# Mutating a minibinder against a YCII-related protein

The target is a YCII-related protein.

Target sequence: MSRGEVRTVGIPDRNVSARGLVRAPWLNVGMQTFAITYVYSEDTAALDEHRPAHRAYLSALAASGSLLASGPVRQEDMTGALIIVQAPHAGAAIALLEGDPFWQQGLVLDRAVVEWNIVIGAWAETE

Starting binder: MSVDLDRYGNSWERSRILFRLHRRVIRRVKEFIRENAGRYPRGSPEFLELSLRVVDEAVDEEMRKEGLSGYVEFKERLRESLYRYVSVLLRK

Every structure and effect described here is predicted, and none rests on a binding measurement.

## Y8F/Y85H

Per the model, Y8F/Y85H weakens binding relative to the starting design, our first baseline. The binder's Tyr8, in a loop, has no steady target contact, while Tyr85 in helix 3 hydrogen-bonds to target Asp43 and rests against Leu107. The shorter histidine may not reach these partners, but the mutant cannot be placed reliably, so neither mutation can be singled out.

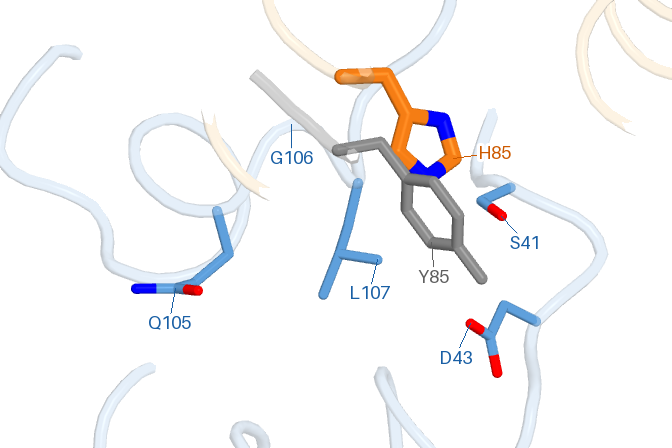
Y85H near target Asp43 and Leu107, with the old side chain gray, the new one orange and target residues blue. Throughout, dashed lines are the polar contacts of just the one model drawn; the text follows the consensus of the predictions, so the two can differ.

## L18F

The L18F mutant's predicted affinity is about unchanged. In helix 1, phenylalanine lies against target Leu109 and Asp110 as leucine does, suggesting room for a ring. Binder Arg77 gains a hydrogen bond to the target's Arg111 backbone, while binder Tyr85 loses its contacts. The baseline stays.

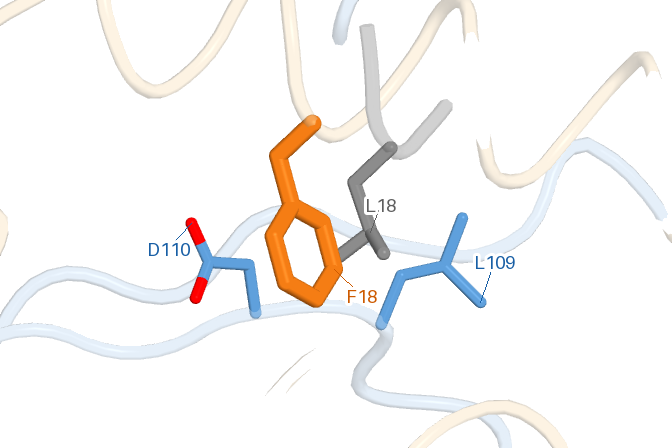
L18F beside target Leu109 and Asp110.

## L18F/H22F/R23V

Provided L18F/H22F/R23V is present, the binder's hold is expected to loosen. No dependable pose emerges. L18F alone is tolerated, so suspicion falls on the other two mutations, or the combination. Binder His22 normally touches target Leu109, and valine cannot replace the salt bridge from binder Arg23 to target Asp77.

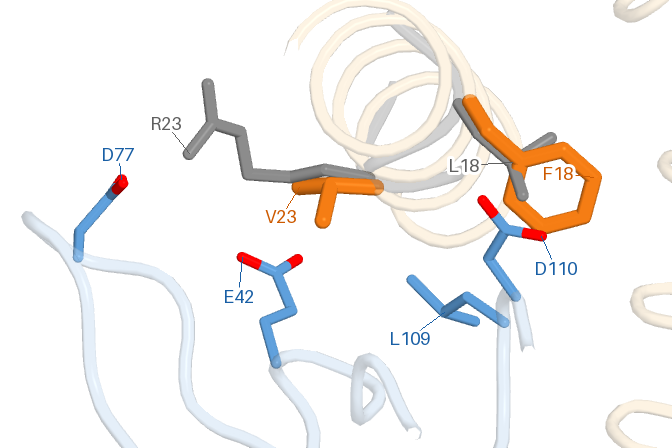
L18F and R23V, laid onto the baseline pose, near target Glu42, Asp77, Leu109 and Asp110.

## S15N/F19L

If S15N/F19L is introduced, predicted binding improves greatly. Asn15 gives up serine's hydrogen bond to target Asp110 and only grazes Val39 and Met78. Leu19 keeps phenylalanine's contacts with target Glu42 and Met78 but loses Leu109.

Elsewhere, binder Tyr8 gains a hydrogen bond to the target's Val113 backbone, and binder Leu18 reaches target Val39. Helix 1 may be settling better against the target's strands, though the local contacts hardly explain so large a gain. This mutant becomes the baseline.

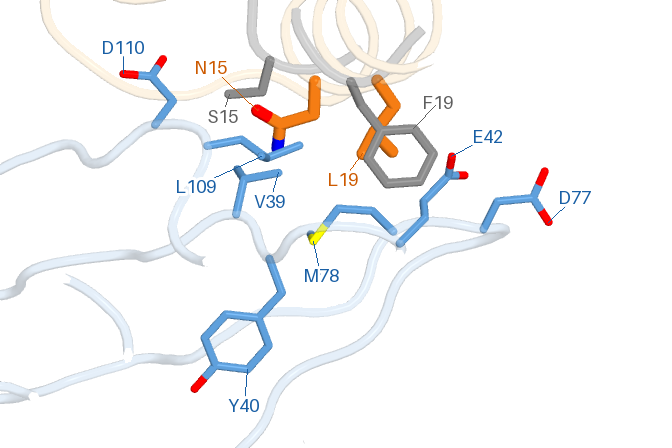
S15N and F19L among target Val39, Glu42, Met78, Leu109 and Asp110.

## W12P/R14Y/L19Y

If the binder undergoes W12P/R14Y/L19Y, the complex is predicted to form more readily. Pro12 keeps tryptophan's contact with target Gln75 and adds Glu76. Tyr14 exchanges arginine's salt bridge to target Asp110 for a hydrogen bond and close packing. Tyr19 extends leucine's contacts to target Val39 and Leu109 and hydrogen-bonds to the Tyr40 backbone.

Tyrosine plausibly suits position 19 because its ring covers nonpolar side chains while its hydroxyl satisfies a backbone group. The credit cannot be divided, and all three mutations enter the baseline.

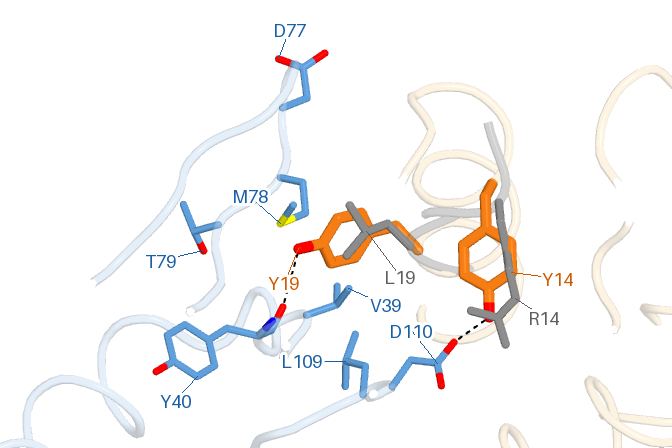
R14Y and L19Y near target Val39, Tyr40, Met78, Leu109 and Asp110.

## G9R

Per the model, G9R moves binding neither up nor down. The loop glycine has no steady target contact, whereas arginine forms a salt bridge with target Asp110, hydrogen-bonds to the Arg111 backbone and touches Ala112. Binder Tyr8 loses its own contact with Ala112. That loss, or the cost of ordering a flexible side chain, may cancel the gains. The baseline stays.

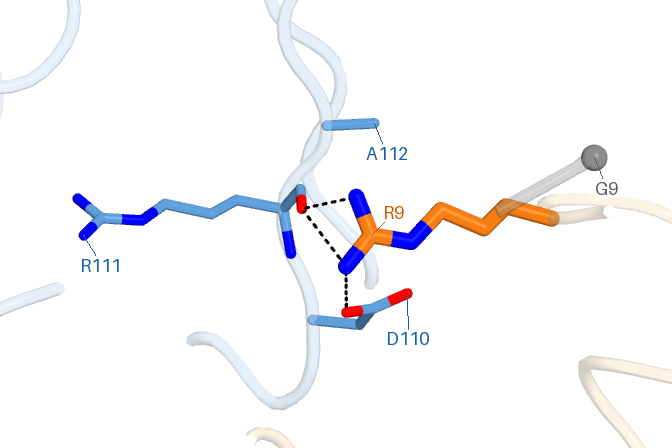
G9R beside target Asp110, Arg111 and Ala112.

## Y14R/Y19F/R23K

The Y14R/Y19F/R23K mutant's predicted affinity falls sharply. Arg14 restores the salt bridge to target Asp110 but lacks tyrosine's packing. Phe19 loses the bond to the target's Tyr40 backbone and the contact with Met78. Lys23 keeps the salt bridge that arginine now makes with target Glu42, though not its packing. Charge pairing alone apparently cannot replace a close fit.

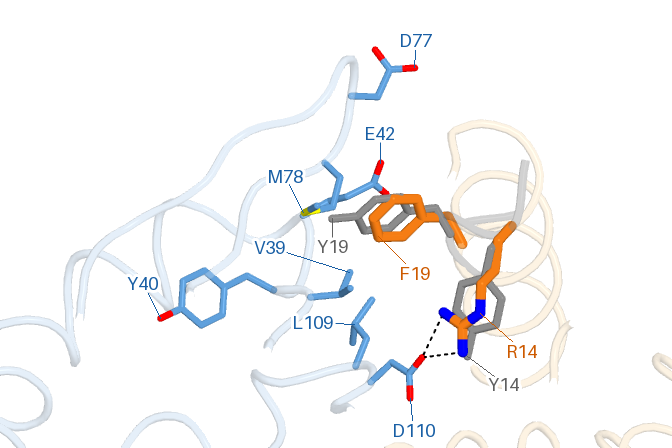
Y14R and Y19F near target Tyr40, Glu42, Met78 and Asp110.

## Y19F/H22Y

Provided Y19F/H22Y is present, the modelled hold loosens. Tyr22 touches target Leu109 as histidine does, and Phe19 retains all of tyrosine's packing partners. The evident loss is the hydrogen bond to the target's Tyr40 backbone. This points to the Tyr19 hydroxyl, although a cost from H22Y cannot be excluded.

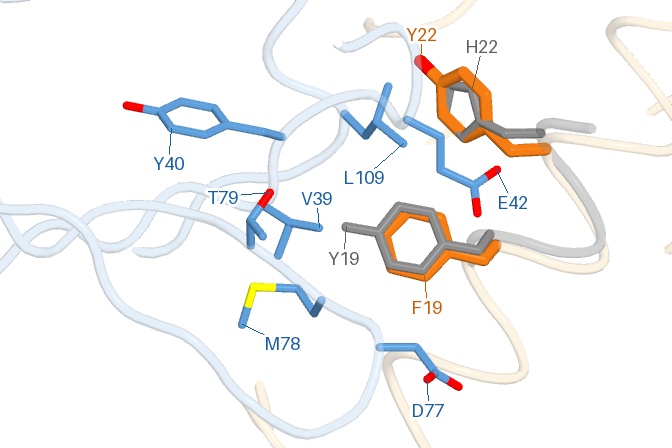
Y19F and H22Y near target Val39, Tyr40, Met78 and Leu109.

## Y8K/Y85T/V88E

If Y8K/Y85T/V88E is introduced, binding is predicted to weaken greatly. The model finds no trustworthy placement. In the baseline, binder Tyr8 lies against target Val39 and Ala112, Tyr85 just brushes target Gly106, and Val88 meets target Gln105. Putting charges at two packing positions could be costly, but the cause is unresolved.

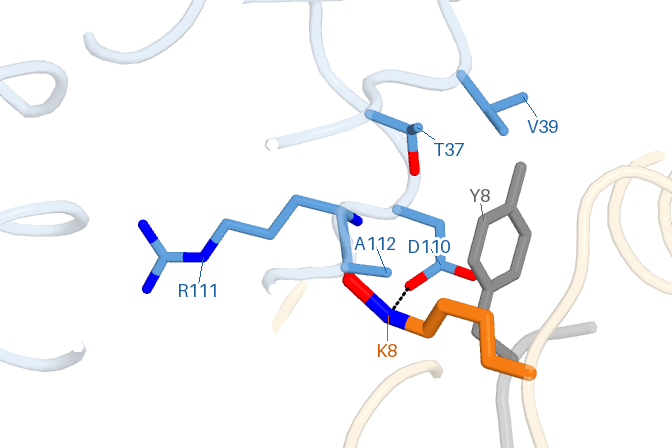
Y8K near target Val39, Arg111 and Ala112.

## Y14K/R23Y/Y85N

If the binder undergoes Y14K/R23Y/Y85N, the complex is expected to form far less readily. Its pose is uncertain, so we can reason only from what is removed: the binder's Tyr14 ring against target Asp110, its Arg23 charge opposite target Glu42, and its Tyr85 ring near target Gly106. Any of these could contribute.

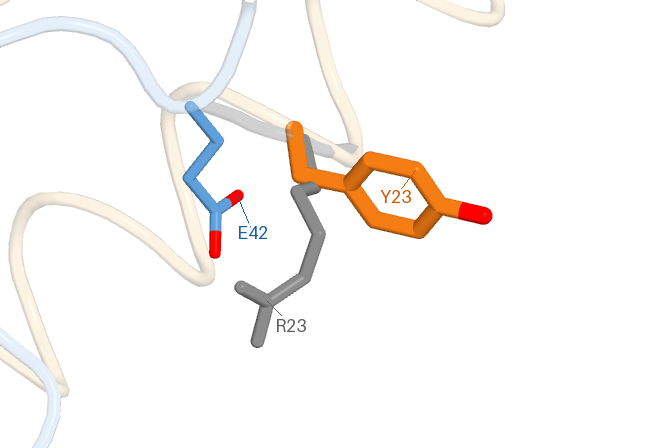
R23Y, laid onto the baseline pose, beside target Glu42.

## R84E

Per the model, R84E sends binding steeply downward. Glutamate in helix 3 still touches target Trp103, and new contacts appear elsewhere, including a salt bridge from binder Glu80 to target Arg111. The contacts therefore do not explain the drop. One possibility is that a long, positive side chain suits the tryptophan and nearby backbone carbonyls better than a short, negative one.

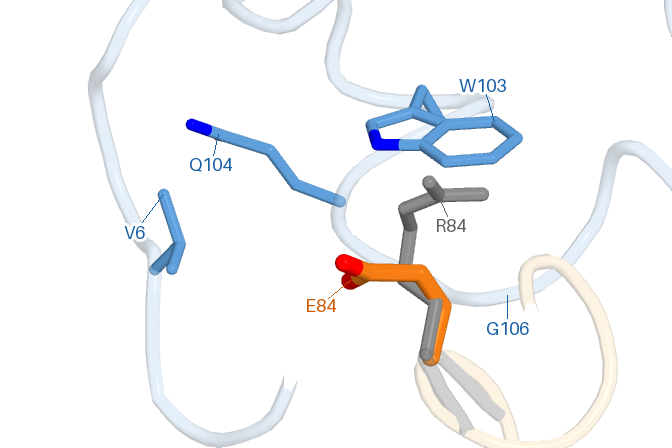
R84E, with the old binder laid onto the new pose, near target Trp103, Gln104 and Gly106.

## Y14Q/Y19T/R23Y

The Y14Q/Y19T/R23Y mutant's computed affinity drops greatly. It cannot be positioned with confidence. Helix 1 gives up both the ring against target Asp110 and the charge facing Glu42. Threonine at binder position 19 is also probably too short to span target Val39, Met78 and Leu109 as tyrosine does.

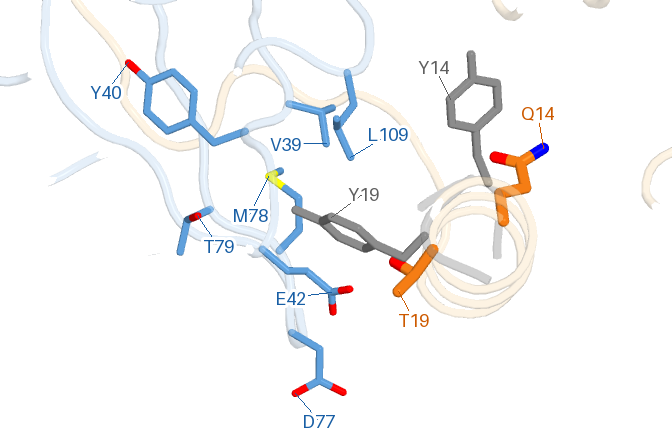
Y19T and Y14Q, laid onto the baseline pose, with target Val39, Tyr40, Met78 and Leu109.

## V88A

Provided V88A is present, the binder's hold is predicted to tighten. Alanine keeps valine's contact with target Gln105. Binder Arg84 gains a hydrogen bond to the target's Trp103 backbone, and binder Leu18 and Tyr8 pick up target Leu109 and Arg111, respectively. Losses include the salt bridge from binder Arg16 to target Glu76.

The smaller side chain may let helix 3 sit more comfortably, and alanine also favors helices more than valine does. V88A joins the baseline.

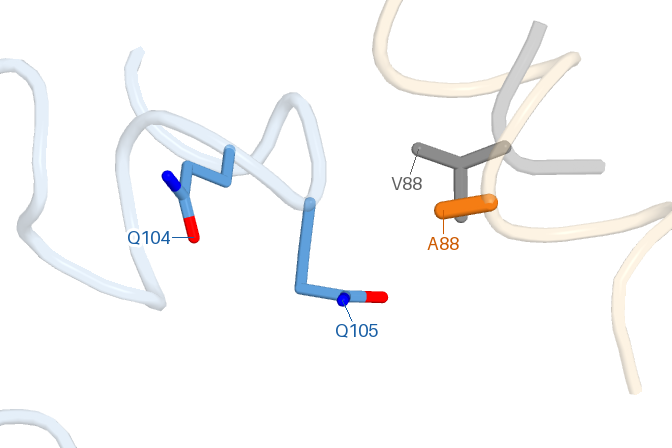
V88A beside target Gln104 and Gln105.

## L18M

If L18M is introduced, modelled binding weakens greatly. Leucine touches target Val39 and Leu109, whereas methionine keeps only Leu109. Binder Tyr19 also loses Val39, and binder Tyr8 loses target Arg111 and Ala112. Since phenylalanine is tolerated here in the starting design, methionine's flexibility seems a likelier problem than its size.

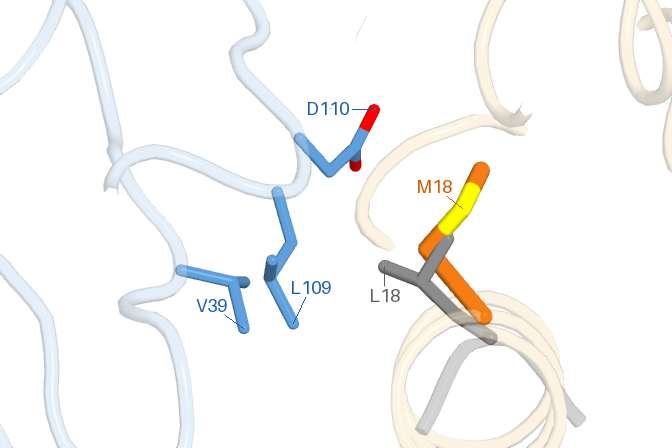
L18M near target Val39, Leu109 and Asp110.

## E31A

If the binder undergoes E31A, the complex is predicted to form about as readily. Neither side chain at this helix 1 position makes a steady target contact, which fits the outcome. Binder Tyr8 slips off target Arg111 at no apparent cost, and the baseline stays.

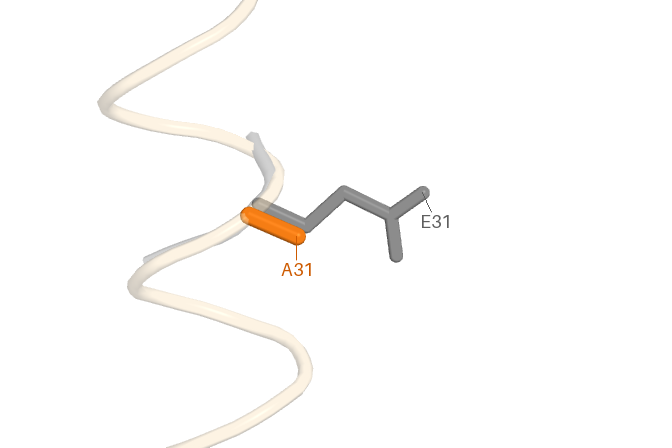
E31A, with no target residue close enough to be drawn.

## R16F/R23I

Per the model, R16F/R23I lowers binding sharply. No credible pose is found. Binder Arg16 has no steady contact in the baseline, while Arg23 pairs with target Glu42, so the lost salt bridge is the more obvious suspect. Removing two positive charges near an acidic surface could also matter.

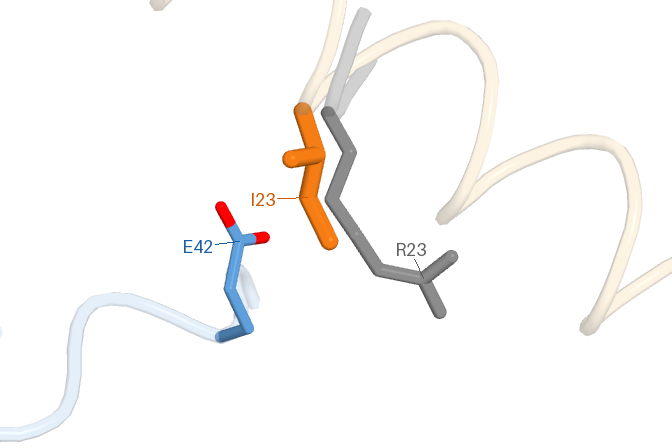
R23I beside target Glu42.

## What this target wants from a binder

The best design is the V88A mutant, which differs from the start by W12P/R14Y/S15N/F19Y/V88A. It is predicted to bind far better, with a confidently modelled interface.

Final binder: MSVDLDRYGNSPEYNRILYRLHRRVIRRVKEFIRENAGRYPRGSPEFLELSLRVVDEAVDEEMRKEGLSGYVEFKERLRESLYRYVSALLRK

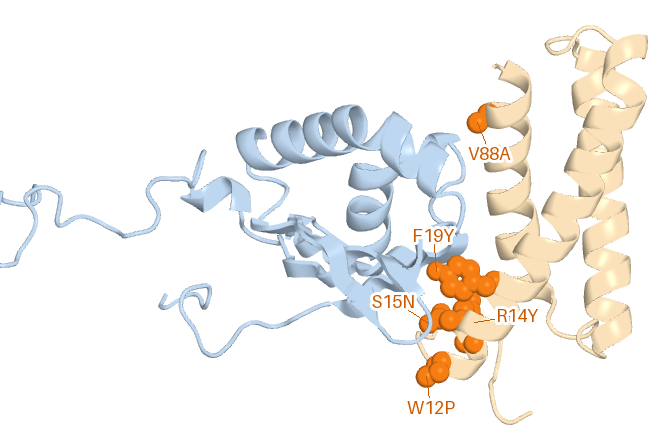
The final complex, with the target pale blue, the binder pale orange and side chains that differ from the start as orange spheres.

In the binder's helix 1, the predictions favor Leu18 and Tyr19 over the target's nonpolar Val39, Met78 and Leu109, with the tyrosine hydroxyl bonding to the Tyr40 backbone. Binder Asn15 and His22 flank this patch, and loop residue Tyr8 covers target Arg111 and Ala112. The target's acidic residues take polar or positive partners: binder Tyr14 and Arg77 for Asp110, Arg23 for Glu42, Tyr85 for Asp43 and Lys92 for Glu49. In helix 3, the predictions favor arginine at 84 beside target Trp103 and a small alanine at 88 beside target Gln105.

The clearest things to avoid are glutamate at binder position 84 and methionine at 18, each costly alone. Replacing Arg23 or Tyr85, or exchanging Tyr14 or Tyr19 once they are in place, also accompanies weaker predicted binding, though always alongside other mutations. Extra contacts, such as those from binder Arg9, do not by themselves ensure a better prediction.